Side-chain replacements in a nanobody against a plasmid maintenance system killer protein

The target is the plasmid maintenance system killer protein from Thermotogota: METIFLNKHLEKLYKEAKKNKKYPLPKYLIDKYIEVVDFIKAADTIVAIRSRRSYKFEKLAGYNSRYSIRLNKKYRLEIEIEWIDNKHTIGIFGIDEISKHYE

The starting binder is a nanobody (VHH): EVQLVESGGGLVQPGGSLTLSCAASGFTGPITVSAWYRQAPGKKRELVAGVIGSSLTFYMDSVKGRFTISRDNAKNSVYLQMNSLRAEDTAVYYCAAFGSSTRISFYWGQGTLVTVSS

Predicted complex (target, then binder):
Amino acid sequence: METIFLNKHLEKLYKEAKKNKKYPLPKYLIDKYIEVVDFIKAADTIVAIRSRRSYKFEKLAGYNSRYSIRLNKKYRLEIEIEWIDNKHTIGIFGIDEISKHYE
Amino acid sequence: EVQLVESGGGLVQPGGSLTLSCAASGFTGPITVSAWYRQAPGKKRELVAGVIGSSLTFYMDSVKGRFTISRDNAKNSVYLQMNSLRAEDTAVYYCAAFGSSTRISFYWGQGTLVTVSS
């Protein structure tokens, strides 16, 4: 699915595969982030993403169209989705933030 | 300023054909998603056909085999070939495009009317 970076620091993290000042993350977490972005880009529909149980793909409350994918116990990838079809099966993904979560 | 201009709408008999065109201008980079939507009176706007990335196309079920979307990147244009038209295809058809943006929203054209009537 079509994917853009809404956050230039995350684009740099993806392209360079190295920690930076904004995202001083360990290597394994950077690799997981890149793997998730590559999986999103390769997926034809949302079904592939929803089928990855470890991703815990879920809509974030309080937003119109913001979602999360689990990276590990501590961090999640936050994305925005512009749905193309009425059934919400195909969308444009905006990579926006890596944030901490507690649970 | 980004503009999308549709053309090619009109009145056509059932079983006839039309080609819709959408010319895009003002994008600062490549257009990566192009789509046609339609809205009939009293109905929600619905996706008709789209093309994503280099070659991923998709169609609503009711138009498969009758409609073909294509994109000419050199002209920043997208086309909808509509064959075997039916009365239920009557709608305003809208071009939508996405590309090269820090925002995730489509740009929209003003629409072109297609009327299928005997």

Residues are numbered sequentially along each chain, not by an antibody scheme. All structures and binding changes here are computed predictions, not laboratory measurements.

The site spans the target's strand residues Ile4, Glu80, Ile81, Glu82, Ile92, Phe93 and Gly94, and its loop residues Glu2, Leu6, Asp44, Thr45, Ile84, Asp85, Asn86 and Ile90. It mixes hydrophobic side chains with acidic ones.

In the starting binder, Thr32 of CDR1 hydrogen-bonds to target Glu2, and framework Tyr37 to the backbone of target Ile84. The binder's Val33 in CDR1, Leu47 in the framework, Ile52 and Phe58 in CDR2, and Phe98, Ile104 and Phe106 in CDR3 supply nonpolar packing. Each mutant is made from the best design so far, called the template, and compared with it.

What happens when the starting binder receives L56F in CDR2 and F106L in CDR3?

Result: The pair is predicted to be very harmful. In the template, Leu56 only grazes target Asp44, while Phe106 rests on target Ile84 and Ile92. The mutant cannot be placed reliably on the target, so there are no new contacts to read, and neither replacement can be blamed alone.

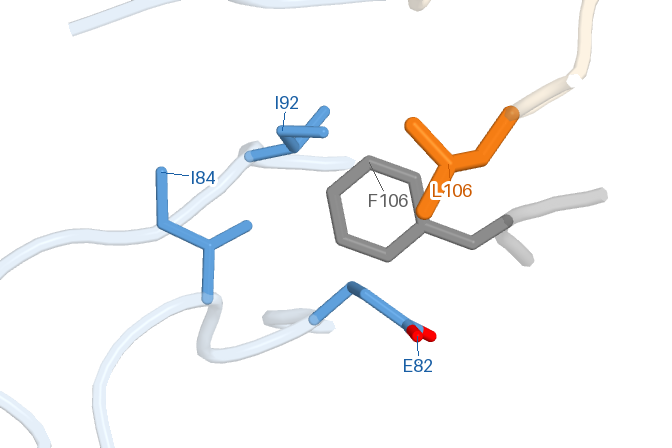
F106L beside target Glu82, Ile84 and Ile92, with the old side chain gray, the new one orange and the target's residues blue. Only one of the repeated predictions is pictured each time, with dashes for its possible hydrogen bonds; the description keeps to bonds found in a majority of the models.

What does S100A, which removes a hydroxyl from CDR3, do?

Result: It is predicted to be harmless, with no real gain. Neither serine nor alanine keeps a lasting contact with the target, so the hydroxyl probably has no partner there to lose. The template keeps Ser100.

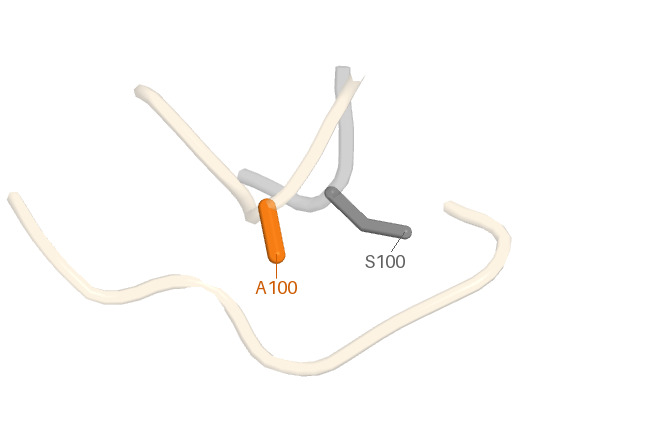
S100A, with no target residue near enough to be drawn.

How does a larger ring in CDR3 fare, with F98W?

Result: The prediction is a harmless, roughly neutral change. Tryptophan covers target Glu2, Ile4 and Ile92 as phenylalanine does. Elsewhere, binder Phe106 gains packing against target Glu82, while binder Thr32 loses its hydrogen bond and packing with target Glu2. These shifts may offset each other, and Phe98 stays.

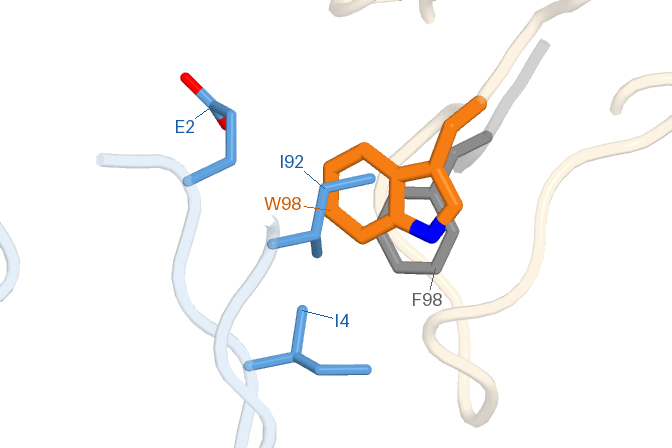
F98W with target Glu2, Ile4 and Ile92.

What comes of moving a side-chain branch in CDR2, with L56I?

Result: This replacement is predicted to be harmless and is not carried forward. Isoleucine, like leucine, merely brushes target Asp44, so the interface is essentially as before.

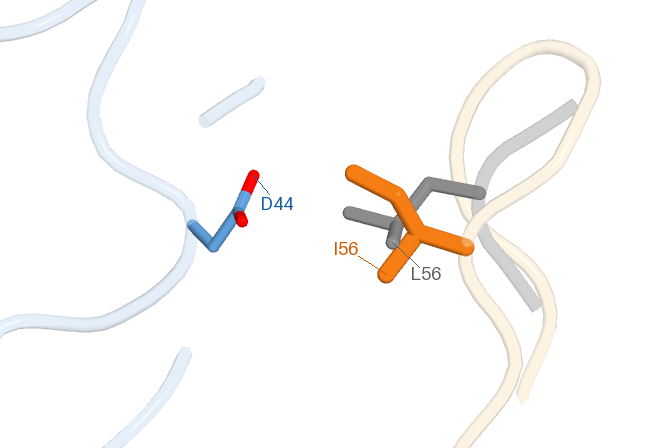
L56I beside target Asp44.

Suppose F98G removes a CDR3 side chain altogether. What follows?

Result: A severely harmful effect is predicted. The ring that lies against target Glu2, Ile4 and Ile92 is gone, and no dependable binding arrangement emerges. Lost hydrophobic packing is a likely cause, and glycine may also loosen the backbone.

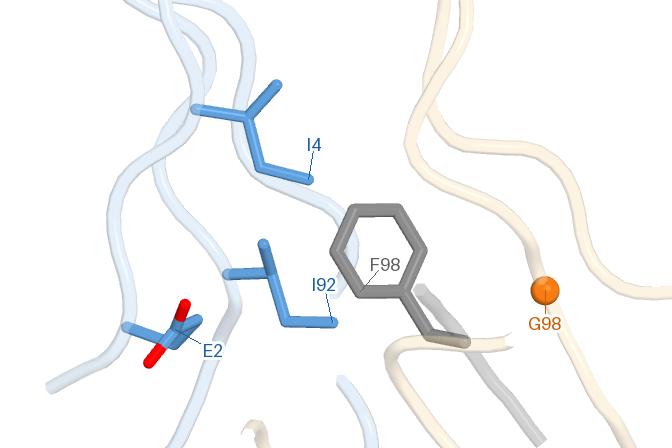
F98G with target Glu2, Ile4 and Ile92.

And what of a flexible hydrophobic side chain there, with F98M?

Result: Methionine, too, is predicted to be very harmful, and the mutant's position on the target is uncertain. Hydrophobicity alone seems insufficient against target Glu2, Ile4 and Ile92. Since this template tolerates tryptophan, a flat, rigid ring may be what matters.

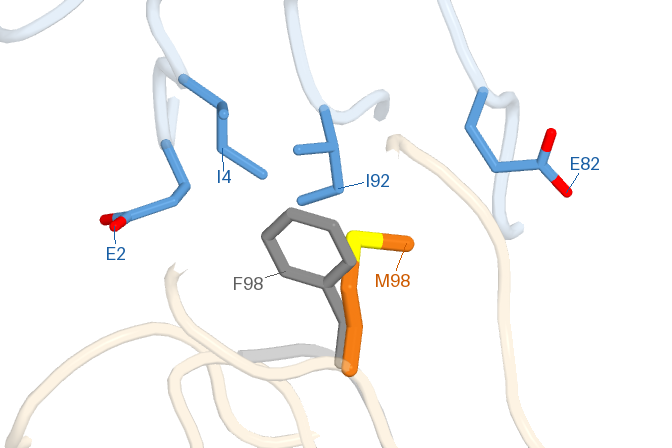
F98M with target Glu2, Ile4, Glu82 and Ile92.

How do two smaller side chains in CDR3, F98L and I104V, fare together?

Result: Together they are predicted to be strongly harmful, and no trustworthy complex is modelled. Leucine removes the ring at position 98, while valine shortens a side chain that lies on target Glu80, Ile81, Glu82 and Ile92. The outcome fits a need for that ring, but the two effects cannot be separated.

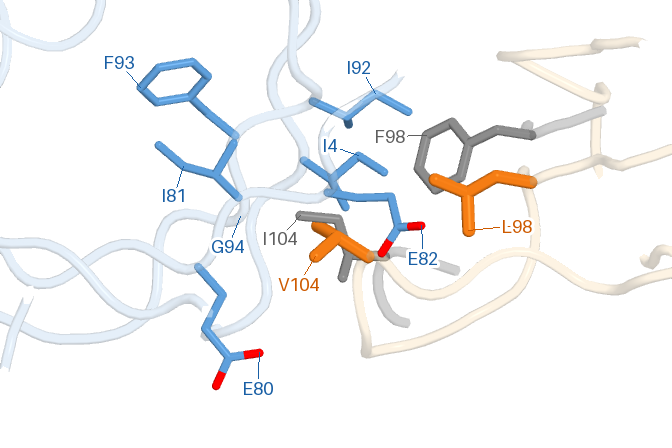
F98L and I104V with target Ile4, Glu80, Ile81, Glu82, Ile92, Phe93 and Gly94.

What happens when F58V trades a CDR2 ring for a small branched side chain?

Result: The replacement is predicted to be helpful, and this mutant becomes the template. Phe58 touches target Ile84 and Ile90, whereas Val58 keeps only Ile90. Meanwhile binder Ile52 reaches target Ile90, and binder Leu47 gains a backbone hydrogen bond with target Asn86. The smaller residue may let its neighbours settle closer to this target loop.

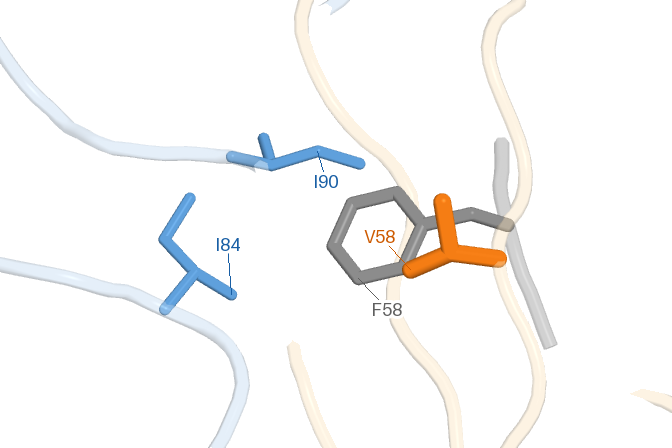
F58V with target Ile84 and Ile90.

With Val58 in place, what does F106I do in CDR3?

Result: It is predicted to be harmful. Phe106 covers target Ile84 and Ile92, but Ile106 leans on target Glu82 instead. Binder Phe98 picks up target Glu82 and Ile84, and binder Ser100 picks up target Ile4. However, the binder loses the hydrogen bond from Thr32 and the packing from Val33 to target Glu2, along with Leu47's bond to target Asn86. Isoleucine, branched close to the backbone, may shift how the whole binder sits.

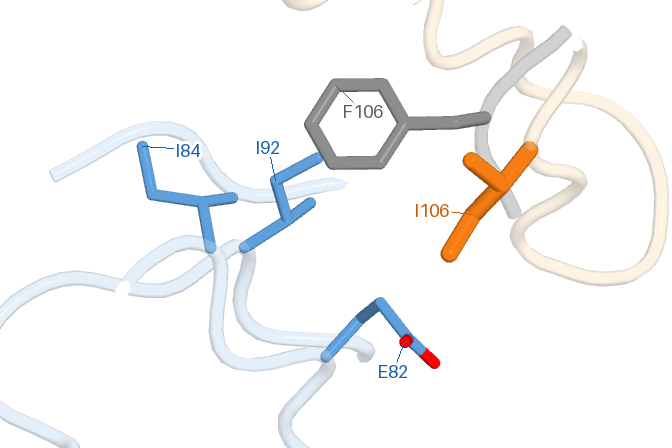
F106I with target Glu82, Ile84 and Ile92.

What is the effect of pairing L56F in CDR2 with I104L in CDR3?

Result: The pair is predicted to be helpful, and both join the template. Where Leu56 hardly reaches target Asp44, Phe56 lies against Asp44 and Ile90. Leu104 keeps the contacts that Ile104 now makes with target Ile4, Glu80, Ile81, Glu82 and Ile92, and adds Gly94. Broader coverage plausibly outweighs the loss of the binder's Leu47 bond to target Asn86 and its Ile52 contact with target Ile90, though neither replacement can take the credit alone.

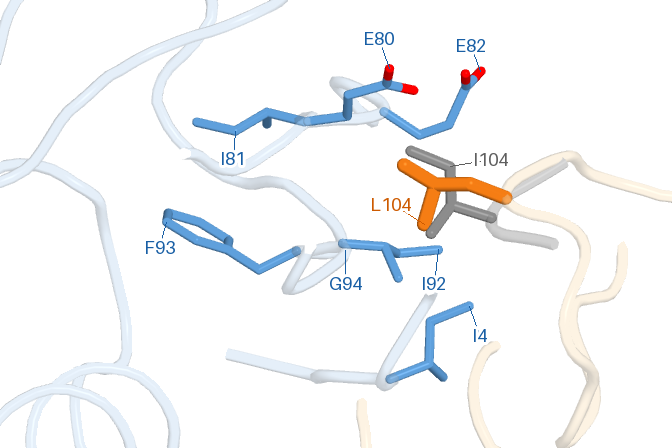
I104L with target Ile4, Glu80, Ile81, Glu82, Ile92, Phe93 and Gly94.

How does S100A behave on this template?

Result: Once more it is predicted to be harmless, without benefit. Position 100 has no stable partner on the target with either residue, and serine stays.

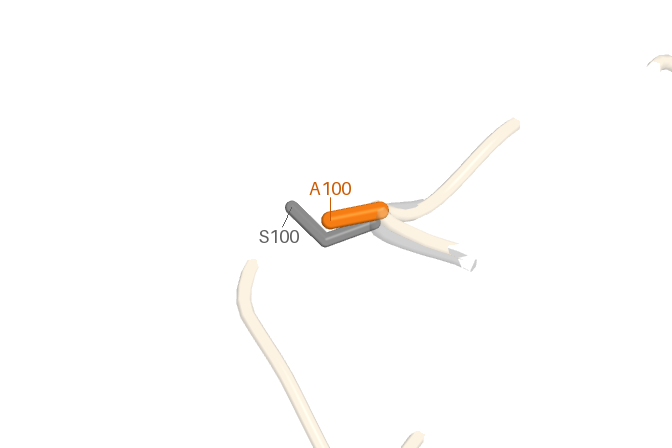
S100A, with no target residue within drawing range.

What about giving its CDR3 neighbour a side chain, with G99S?

Result: A harmless change is predicted, and the template is unaltered. Neither Gly99 nor Ser99 consistently engages the target, and the loop seems able to do without glycine's flexibility here.

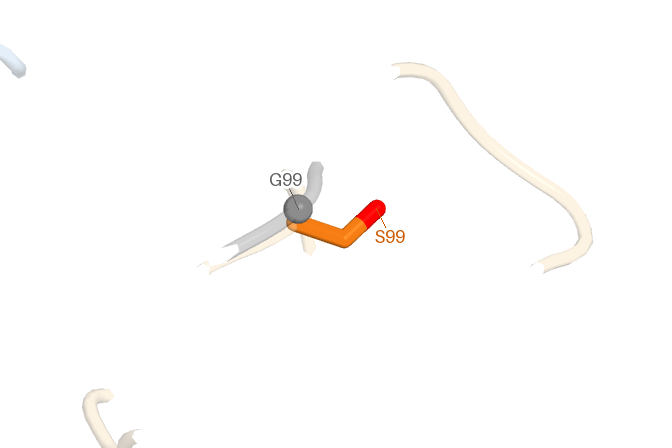
G99S, with no target residue close enough to show.

What does T57I, a polar-to-hydrophobic replacement in CDR2, bring?

Result: It is predicted to be harmless but no better, so Thr57 remains. Although both of its neighbours touch the target, position 57 makes no persistent contact as threonine or isoleucine. The added hydrophobic surface presumably has nothing to cover.

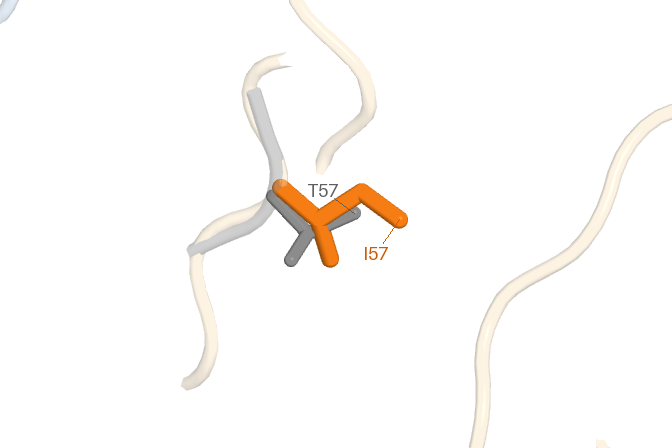
T57I, with no target residue near enough to appear.

How does the binder respond to an aromatic ring in CDR2, with I52F?

Result: This mutant is predicted to be harmful to binding. Ile52 touches target Ile84, and Phe52 adds Ile90. But binder Phe56 loses that same Ile90, and binder Phe106 loses its contact with target Glu82. The rings at 52 and 56 may compete for one patch, so that one residue's gain is another's loss.

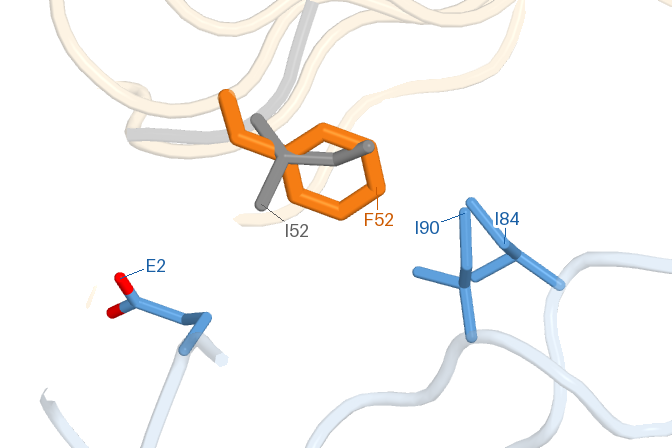
I52F with target Glu2, Ile84 and Ile90.

What if S101M and T102W enlarge two small polar residues of CDR3?

Result: The combination is predicted to be harmful. In the template, Ser101 skims target Ile4, and Thr102 skims Ile4 and Leu6. Met101 reaches target Ile4 and Phe5, and Trp102 reaches Phe5, Leu6, Lys8 and Glu11, but all these contacts remain glancing. The extra bulk may disturb the loop without finding a snug fit, though the contacts do not settle the cause.

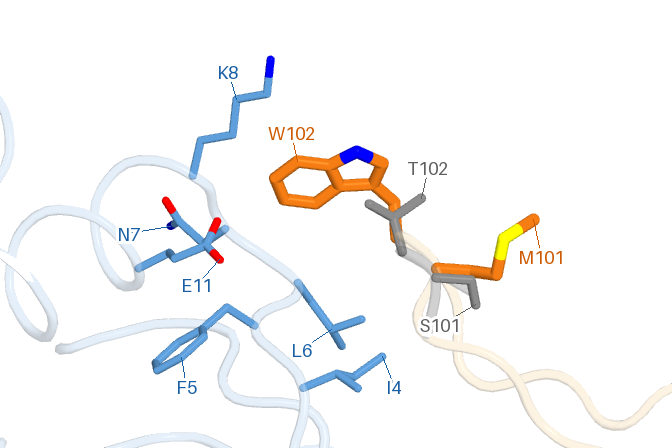
S101M and T102W with target Ile4, Phe5, Leu6, Asn7, Lys8 and Glu11.

How do positive charges, from F56R and F106K, fare near the target's acidic residues?

Result: They are predicted to be very harmful. Arg56 stays against target Asp44 and hydrogen-bonds to its backbone, but loses Ile90. Lys106 forms a salt bridge with target Glu82, but gives up Ile84 and Ile92. Binder Thr32 and Val33 also let go of target Glu2. Charged groups are costly to strip of water, and the new polar bonds probably fail to repay that cost and the combined lost contacts.

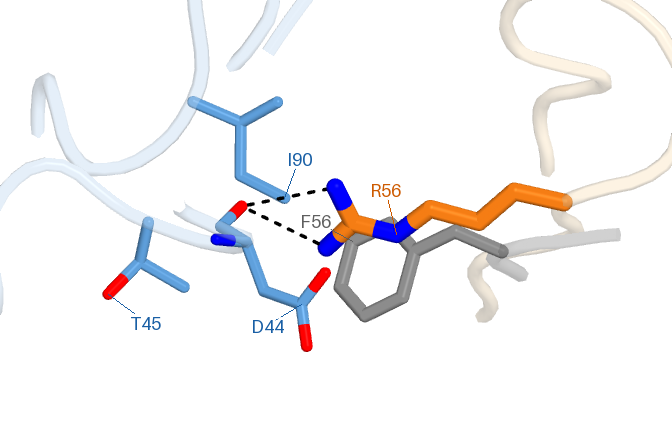
F56R with target Asp44, Thr45 and Ile90.

What does adding a hydroxyl to that CDR2 ring, with F56Y, change?

Result: Tyrosine is predicted to be harmless, about level with the template, which keeps Phe56. Tyr56 holds target Asp44 but not Ile90, which suggests that this particular contact with Ile90 is dispensable.

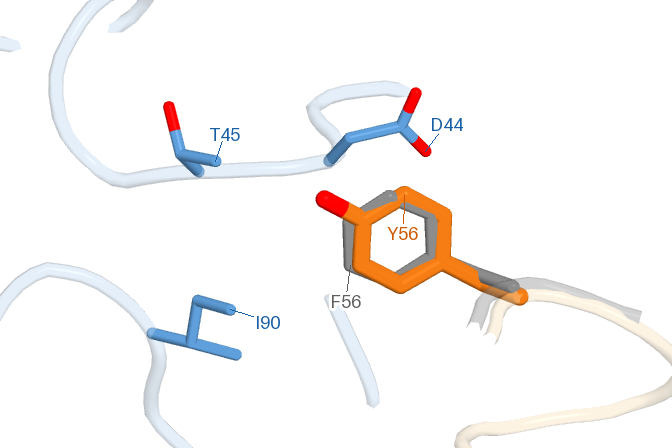
F56Y with target Asp44, Thr45 and Ile90.

What does F106L do by itself on the present template?

Result: It is predicted to be helpful, and Leu106 enters the template. Phe106 presses on target Glu82, Ile84 and Ile92, while Leu106 only grazes Ile84 and Ile92, so the contacts do not explain the gain. Recall that L56F with F106L is predicted to be very harmful in the starting binder. The same pair now sits alongside Val58 and Leu104, so its effect appears to depend on one or both of them.

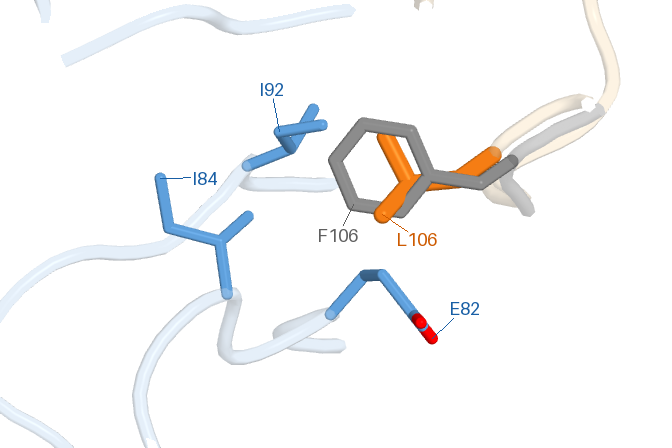
F106L with target Glu82, Ile84 and Ile92.

With Leu106 in place, how does F98W fare?

Result: Here the prediction is strongly harmful, and Phe98 stays. Phenylalanine sits on target Ile4 and Ile92, whereas tryptophan leaves Ile4 and lies on Glu82, Ile84 and Ile92. Binder Leu104 also loses target Ile81 and Gly94. The larger ring, tolerated in the starting binder, seems to settle differently among these neighbours and unseat Leu104.

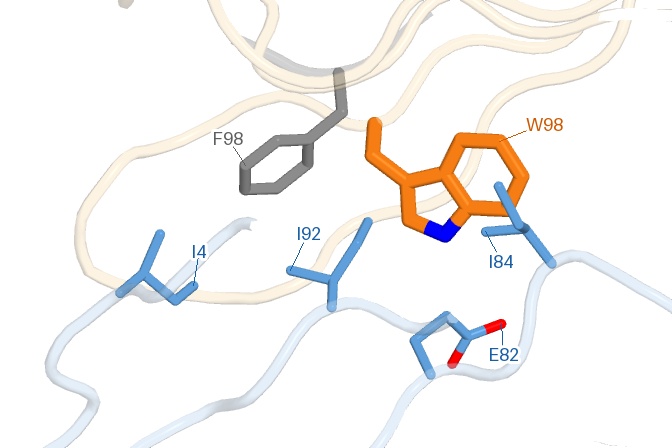
F98W with target Ile4, Glu82, Ile84 and Ile92.

The best design overall carries L56F, F58V, I104L and F106L. Its interface is modelled with confidence, and it is predicted to bind far better than the starting nanobody.

Its sequence is: EVQLVESGGGLVQPGGSLTLSCAASGFTGPITVSAWYRQAPGKKRELVAGVIGSSFTVYMDSVKGRFTISRDNAKNSVYLQMNSLRAEDTAVYYCAAFGSSTRLSLYWGQGTLVTVSS

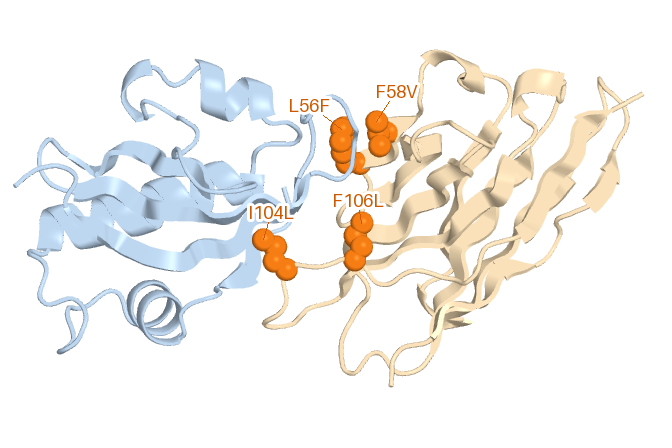
The whole final complex, with the target pale blue, the binder pale orange and the side chains that differ from the start as orange spheres.

What, then, does this target want from a binder? The predictions favor well-fitted hydrophobic side chains over the target's Ile4, Ile84, Ile90 and Ile92. In the binder's CDR3, that means phenylalanine at 98, against target Ile4 and Ile92, and leucine at 104, lying across the target strands as far as Gly94. In CDR2, it means isoleucine at 52 on target Ile84, a small valine at 58 on target Ile90, and phenylalanine or tyrosine at 56 beside target Asp44. The gains at 56 and 104 are seen only together, and leucine at 106 is favored only with the other retained replacements present.

Around this core, the binder's Val33 packs against target Glu2 and Ile92, and its Leu47 against target Ile84 and Asp85. Hydrogen bonds link binder Thr32 to target Glu2 and binder Tyr37 to the backbone of target Ile84, and a backbone hydrogen bond joins binder Arg45 and target Asn86. These positions are untested by replacement, while the changes tried at binder positions 57, 99 and 100 make little difference.

The predictions argue against removing the ring at 98, or enlarging it once the surrounding replacements are in. They also disfavor phenylalanine at 52, isoleucine at 106, and added bulk at 101 and 102 together. Acidic as the site is, they favor hydrophobic residues at 56 and 106 over a pair of positive charges.